Side-chain replacements in a nanobody against ribosomal protein S8

The site on ribosomal protein S8 from Agaricomycetes poses a problem of mixed chemistry. Nonpolar helix surfaces lie beside a strand and among both acidic and basic side chains, so a binder must cover greasy surface while accommodating charges of either sign. All structures here are computed, and every effect on binding is a judgement from a model's assessment of the interface, not a measurement.

Target sequence: MPLPHDLCSQLQNAFRARNARVAVHHSTQNLGILGILLRSGFISSVTRGTFAAPDPAAFHRVSDSQKRIWADLKYRDDLPVLNDMELISKPSHRVFMDLSEIRLICSGRRAQTVKPLGMGEVAVVRTKEKEHEWLEAREALALKLSGEVICRAR

Starting nanobody (126 residues): QVQLVESGGGLVQAGGSLRLSCAASGRTDSVFNVGWFRQAQGKEREFVATIRLVLGRTYYTNSVKGRFTISRDDATNTVYLQMNSLKPEDTAIYYCAATLTLRPDPYLRPKNVDYWGQGTQVTVSS

The two are predicted to dock like this:
């Protein structure tokens, strides 16, 4: 299974190349991250498909290794809406934050080794609440939920 | 490849409640949204409510906020619309809708719906 850093690199590379869309490995984590990026305005759509194309019908007919999530990329005046994306929590060092720590990075202060979130920058938080498993950092604060801080995007 | 079957419609007095169900079957693992539209006689089909299956977010048209609640039972792959404080203006055929593409708009648009149910009649008498 591809690591979360594969998603960050794939998105950055696709945006820098001005691609219209990008295909990533189909996983619950990639769906969660892409859902937050969509809700935050970085991408314009998400569709399931195969390695060849967005194709929900064909998605069911192919092996798991051939399944993909396709994201349509968003540009403003021919400039990528997403400029930078990087992991915060890595397999070698997982990063979990409580509410006070999430509040710090959302309010211009660092927490642990994580720099504060800048203007227009988002962080993806994975919680243990099944109804709110994937949240943006400010959303997590509003719902009083905390968890693993997966990645940041700007 | 996705089949949507609505149930729970009927006749109810103003102020009453109904719960609509939408049972989804077939290849449902590609579905991103399930929602409800309604169509009163002589009018265009209008958005009512939707739930996003991946992120769990719900969205409602303004006229039903606070009165209707959309929810999902993961075990039965069924989406519910709890309709409280019903008004004669809520009288319509209610359609379940499913989408295969996740988009930023908080509500669904008919042109973007991939599968429709057959509809269930809701009649609210005064």
């Amino acid at each position: 299974m591809p690591l979360p850093h594969d998603l960050c690199s794939q998105l950055q590379n696709a945006f820098r190349a001005r691609n219209a869309r990008v295909a990533v490995h189909h996983s619950t984590q990639n769906l969660g991250i892409l859902g937050i990026l969509l809700r935050s305005g970085f991408i314009s759509s998400v569709t399931r498909g195969t390695f060849a194309a967005p194709d929900p019908a064909a998605f069911h007919r192919v092996s798991d290794s051939q399944k993909r999530i396709w994201a349509d990329l968003k540009y403003r005046d021919d400039l990528p809406v997403l400029n930078d994306m990087e992991l915060i929590s890595k397999p070698s060092h997982r990063v979990f934050m409580d509410l006070s720590e999430i509040r710090l990075i959302c309010s211009g202060r660092r927490a642990q080794t994580v720099k504060p979130l800048g203007m227009g920058e988002v962080a993806v938080v994975r919680t243990k609440e099944k109804e709110h498993e994937w949240l943006e950092a400010r959303e997590a604060l509003a719902l009083k939920l905390s968890g693993e801080v997966i990645c940041r995007a700007r | 490849q996705v089949q949507l079957v609505e149930s729970g419609g009927g006749l109810v007095q103003a102020g009453g409640s109904l719960r609509l169900s939408c049972a989804a079957s077939g290849r449902t693992d590609s579905v991103f949204n399930v929602g409800w539209f309604r169509q009163a006689q002589g009018k265009e089909r209008e958005f009512v409510a939707t739930i996003r299956l991946v992120l769990g977010r719900t969205y409602y048209t303004n006229s039903v906020k606070g009165r209707f609640t959309i929810s999902r039972d993961d075990a039965t792959n069924t989406v519910y619309l709890q309709m409280n404080s019903l008004k004669p203006e809520d009288t319509a055929i209610y359609y379940c809708a499913a989408t295969l593409t996740l988009r930023p708009d908080p509500y669904l648009r008919p042109k973007n719906v991939d599968y429709w149910g057959q509809g269930t009649q809701v009649t609210v008498s005064s």

Numbering runs sequentially along each chain, without an antibody scheme. Initially, the binder's CDR1 loop meets target Leu31, Arg48 and His60, CDR2 reaches Trp134 and Glu139, and CDR3 lies along the strand around Val46. Each trial alters the incumbent, the best design so far.

Trial 1 makes the CDR1 replacements D29N and V31D, and predicted binding is far weaker. Binder Asp29 hydrogen-bonds to target His60 and, through its backbone, to Arg48, which Val31 only grazes. The variant cannot be placed reliably. Moving the negative charge may disturb the loop, but the two effects cannot be separated.

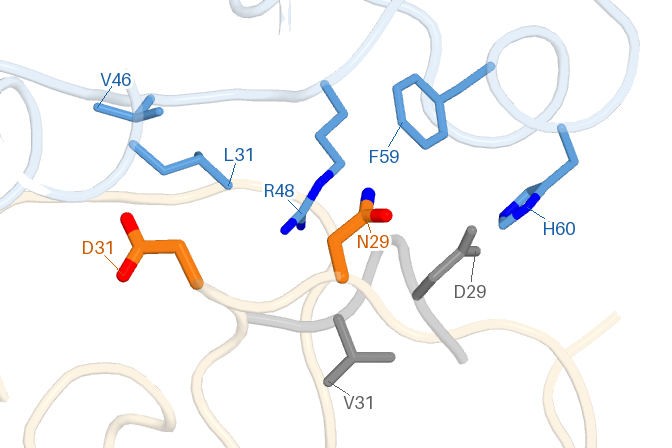
D29N and V31D laid onto the earlier pose, with old side chains gray, new ones orange, and target residues, including Arg48 and His60, blue. The close-ups each come from a single predicted structure, whose polar contacts are dashed; only those that persist from model to model count as bonds in the text.

Trial 2 combines F32I in CDR1 with N112Y in CDR3, and is predicted to impair binding severely. The ring of binder Phe32 lies against target Leu31, Val46, Thr47 and Arg48, whereas Asn112 has no steady contact. No dependable pose emerges. Branched isoleucine may fit the ring's place poorly, although Tyr112 could also be responsible.

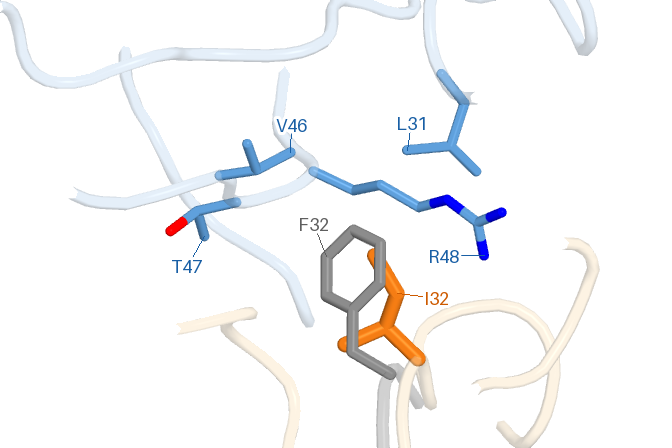
F32I beside target Leu31, Val46, Thr47 and Arg48.

With N33E in CDR1 and V113I in CDR3, trial 3 gives weaker predicted binding. Neither position touches the target steadily before or after, so the contacts do not explain the loss.

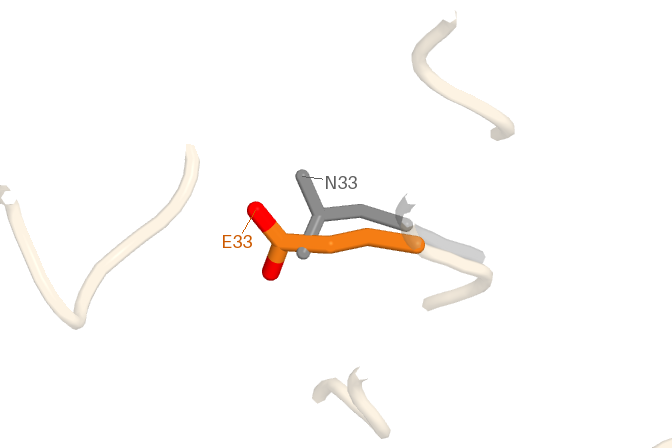
N33E, with no target residue close enough to draw.

Trial 4 makes F32L alone, which is predicted to impair binding. Leucine only brushes target Leu31, Val46 and Arg48, though binder Leu102 gains contact with Val46. The smaller side chain apparently covers this surface less fully than the ring.

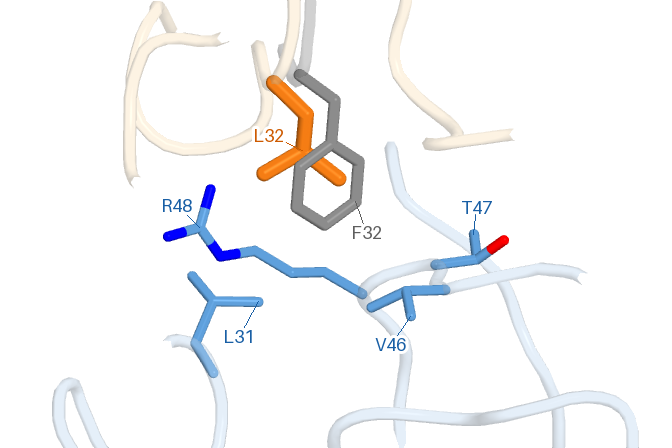
F32L among target Leu31, Val46, Thr47 and Arg48.

Trial 5 pairs G56N in CDR2 with L100E in CDR3. Predicted binding is stronger, and both are carried forward. Asparagine hydrogen-bonds to the backbone of target Lys130, where glycine had no steady contact, and glutamate rests on target Pro56 as leucine did. Binder Ser30 loses its bond to that proline's backbone. The new bond may help, but neither replacement is isolated.

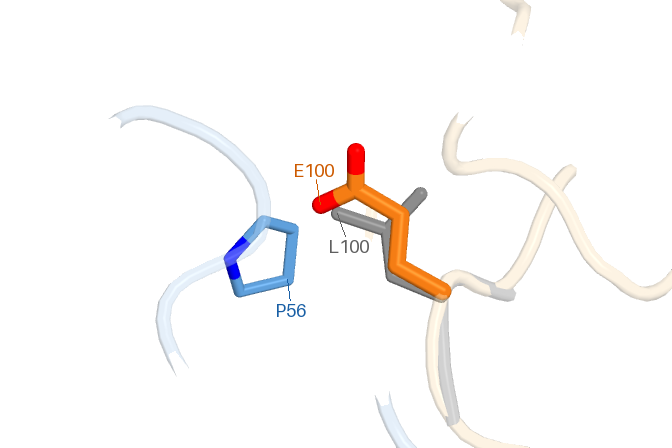
L100E beside target Pro56.

In trial 6, S30Y and E100M make predicted binding much weaker. Binder Ser30 nestles against target Pro56 and His60, hydrogen-bonding to the latter, and Glu100 also meets Pro56. The variant has no reliable placement. Tyrosine may be too bulky for the serine's niche, though methionine may contribute.

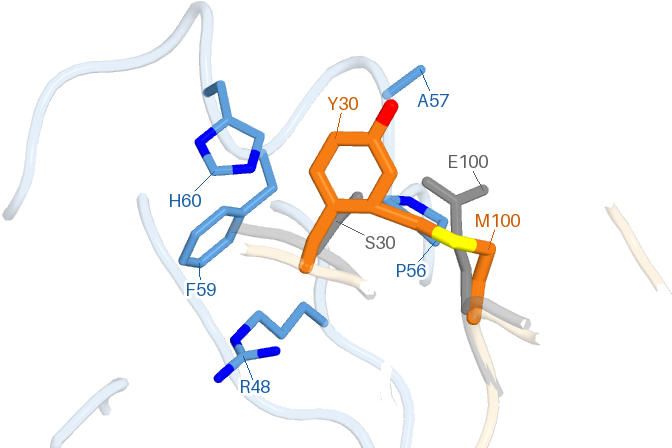
S30Y and E100M near target Arg48, Pro56 and His60.

Trial 7, R103Y in CDR3, leaves predicted binding essentially unchanged. Arginine skims target Leu38 and Ser44, while tyrosine settles against Ser45. The added contact brings no evident benefit, and the incumbent stays.

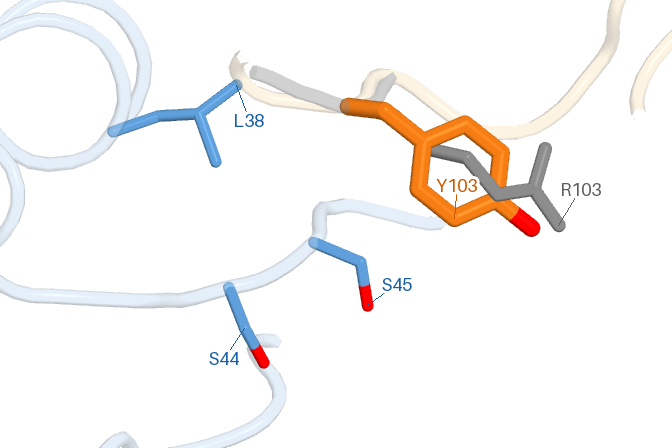
R103Y near target Leu38, Ser44 and Ser45.

R27W in CDR1, trial 8, also makes little predicted difference. Tryptophan keeps contact with target His60 and removes a positive charge near Arg61. However, backbone hydrogen bonds from this position to His60 and from binder Ser30 to target Arg48 disappear, perhaps offsetting that relief.

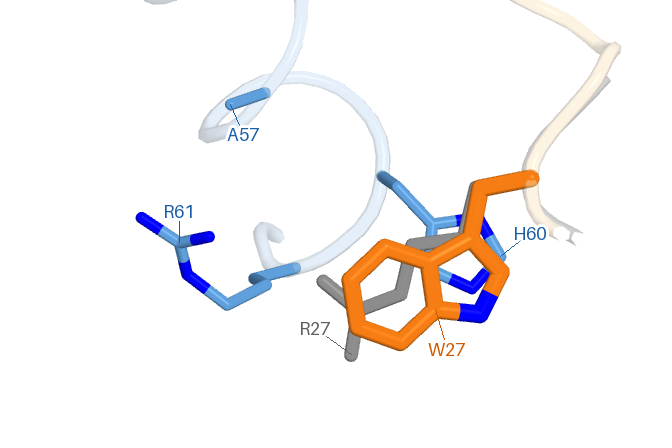
R27W beside target Ala57, His60 and Arg61.

Trial 9 introduces S30T and E100L, and predicted binding holds level. Threonine contacts target Arg48, Pro56, Phe59 and His60 without serine's hydrogen bonds, and binder Arg27 loses its backbone bond to His60. Leucine still meets Pro56. Close packing may substitute for polar bonds here, and the glutamate appears dispensable in this pairing.

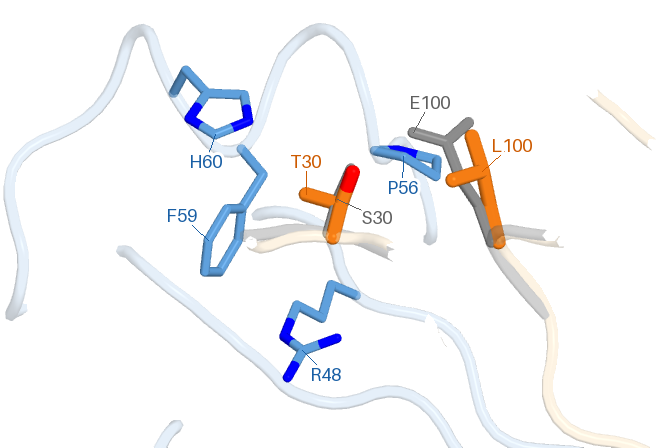
S30T and E100L near target Arg48, Pro56, Phe59 and His60.

The CDR3 replacements of trial 10, T101V and Y107A, are predicted to improve binding, and both join the incumbent. Valine gives up threonine's hydrogen bond to target Thr47 and only lightly touches the strand. Position 107 has no steady contact in either form. Binder Arg27 no longer sits close to target Arg61, and binder Ser30 loses its backbone bond to Arg48. These contacts offer no clear explanation.

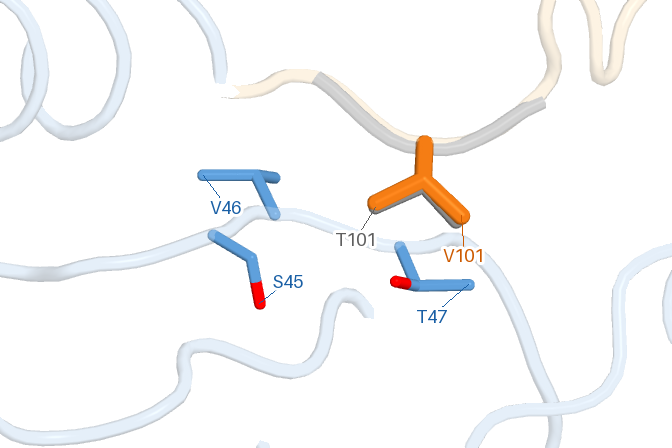
T101V beside target Ser45, Val46 and Thr47.

Trial 11 reverses a CDR2 charge with R52D, giving stronger predicted binding and a new incumbent. Arginine merely grazes target Leu38, whereas aspartate forms a salt bridge with Arg39. Binder Leu55 also gains contact with target Ile36, though binder Arg27 again nears Arg61. This lone replacement earns the credit, probably because it offers Arg39 an opposite charge.

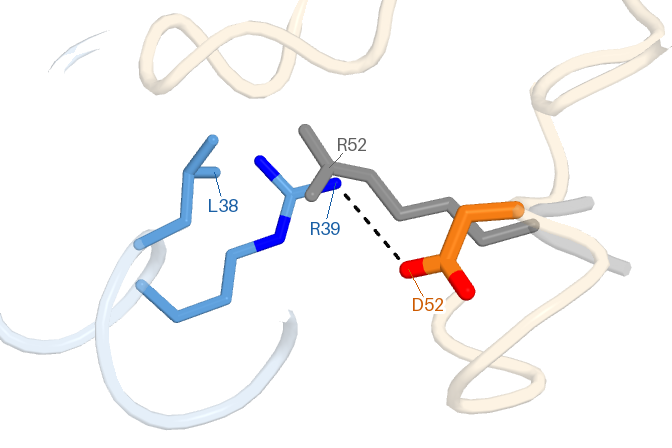
R52D beside target Leu38 and Arg39.

For trial 12, F32N and R57Y, predicted binding is weaker. Asparagine trades the ring's broad packing for a hydrogen bond to target Arg48. In CDR2, tyrosine lies against target Arg39, removing a like-charge approach but also the salt bridge to Glu139. Binder Asp29 and Pro104 lose packing too. A small polar group plausibly suits position 32 poorly.

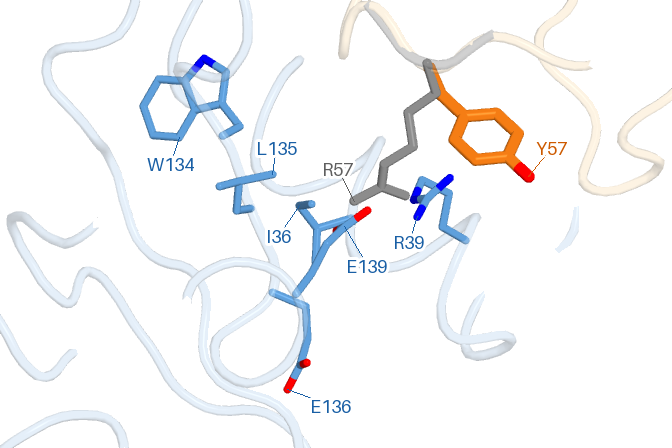
R57Y near target Arg39, Trp134 and Glu139.

Trial 13 couples R57Y with D29Q, with no appreciable predicted effect. Tyrosine makes the same exchange, while glutamine keeps the backbone bond to target Arg48 and shifts from His60 to Phe59. Binder Asn56 bonds to the backbone of target Glu131. Neither original charge seems essential, which suggests, without proving, that F32N caused the preceding loss.

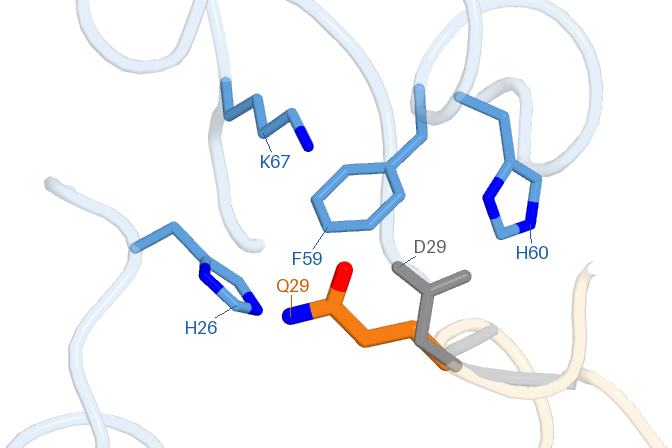
D29Q near target Phe59 and His60.

Trial 14 applies F32L to the present incumbent, and predicted binding is about the same. Leucine again touches the ring's partners only lightly, while binder Val101 closes onto target Thr47. Unlike in trial 4, the smaller residue is tolerated, so its cost apparently depends on the surrounding sequence.

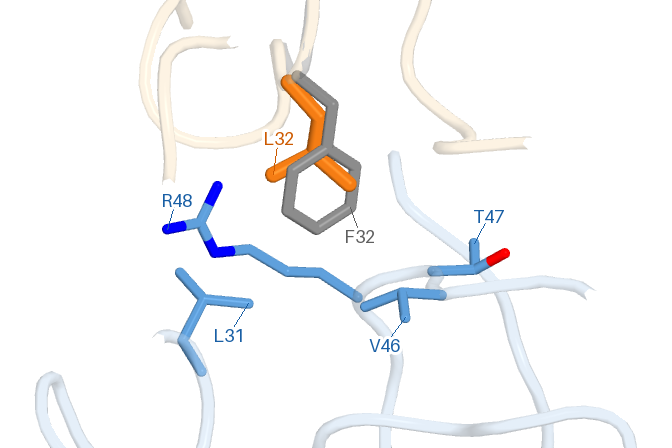
F32L near target Leu31, Val46, Thr47 and Arg48.

In trial 15, D52S and L55M are predicted to impair binding. Serine loses the salt bridge to target Arg39. Methionine retains leucine's contacts with Gly35, Ile36 and Trp134, but not Arg39. Binder Asn56 regains its bond to target Lys130. The loss fits the value of Asp52, although methionine may share the blame.

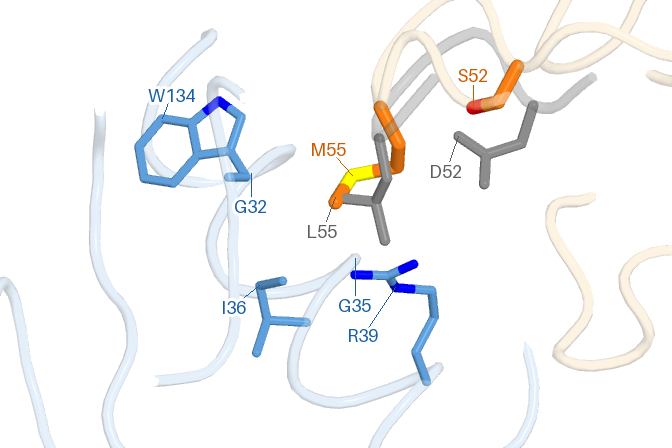
L55M and D52S near target Ile36, Arg39 and Trp134.

Trial 16 places L55E and N56E in CDR2, and predicted binding weakens. Binder Glu55 forms a salt bridge with target Arg39 but abandons Gly35, Ile36 and Trp134. Binder Glu56 has only slight contact with target Glu131, against which asparagine rested, and Val54 and Pro104 lose target contacts. Another salt bridge seemingly cannot repay the lost nonpolar packing, and neighbouring acids may repel.

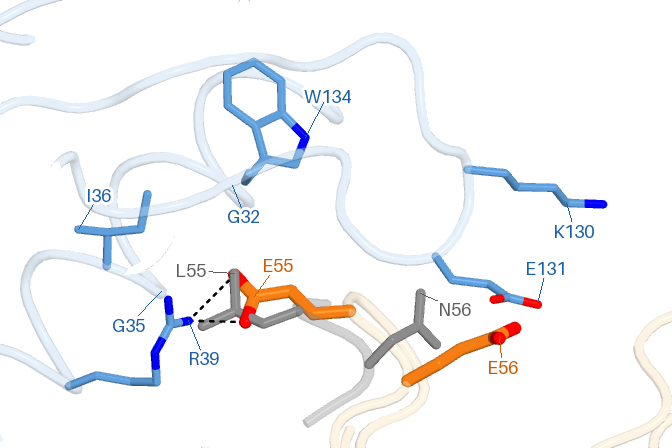
L55E and N56E near target Arg39, Glu131 and Trp134.

Trial 17 joins F32L to P104A in CDR3, leaving predicted binding much as it was. Leucine again makes only light contact. Alanine loses proline's packing against target Leu38 and Ser44 but forms a hydrogen bond to Ser44, backbone to backbone. Unlike proline, it has an amide hydrogen to donate, which may compensate.

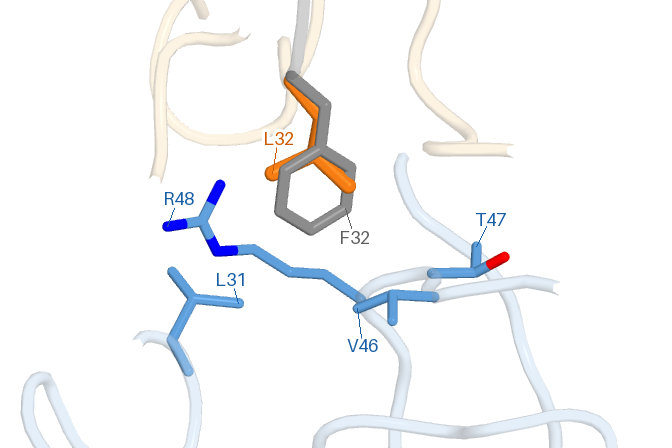
F32L beside target Val46, Thr47 and Arg48.

Trial 18 makes V101T, and predicted binding scarcely moves. Threonine restores the hydrogen bond to target Thr47 in place of valine's light touch. These similarly shaped residues appear interchangeable, hinting that the gain in trial 10 owed more to Y107A, which is never tested alone.

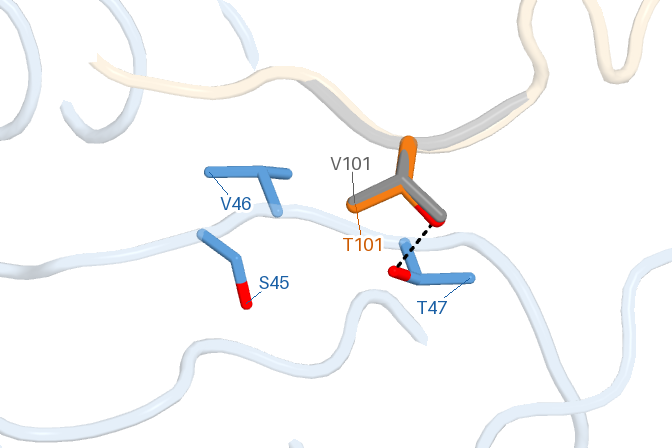
V101T along target Ser45, Val46 and Thr47.

The best design overall comes from trial 11 and carries R52D, G56N, L100E, T101V and Y107A. Its interface is modelled with confidence, and its predicted binding is far stronger than that of the start.

Final sequence: QVQLVESGGGLVQAGGSLRLSCAASGRTDSVFNVGWFRQAQGKEREFVATIDLVLNRTYYTNSVKGRFTISRDDATNTVYLQMNSLKPEDTAIYYCAATEVLRPDPALRPKNVDYWGQGTQVTVSS

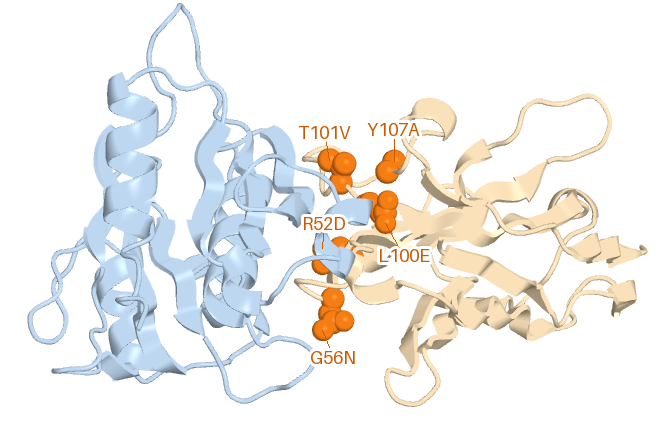
The final complex, with the target pale blue, the binder pale orange, and side chains that differ from the start as orange spheres.

The predictions favor an acid at binder position 52, facing target Arg39, beside a nonpolar residue such as Leu55 covering Gly35, Ile36 and Trp134. At position 32 they favor phenylalanine against target Leu31 and the Val46 to Arg48 strand, with leucine tolerated only in later designs. Small serine or threonine suits position 30, near target Pro56 and His60. Binder Leu102, never replaced, contacts target Leu38 and pairs with the Val46 backbone. Asn56 and Ala107 accompany gains without individual proof, while positions 27, 57, 100, 101, 103 and 104 accept alternatives.

On evidence mostly from paired replacements, the predictions argue against bulk at position 30, isoleucine or asparagine at 32, shifting the acid from 29 to 31, removing the acid at 52, and placing acids at both 55 and 56. In these models, the target rewards a charge partner for Arg39 with the neighbouring nonpolar packing kept intact.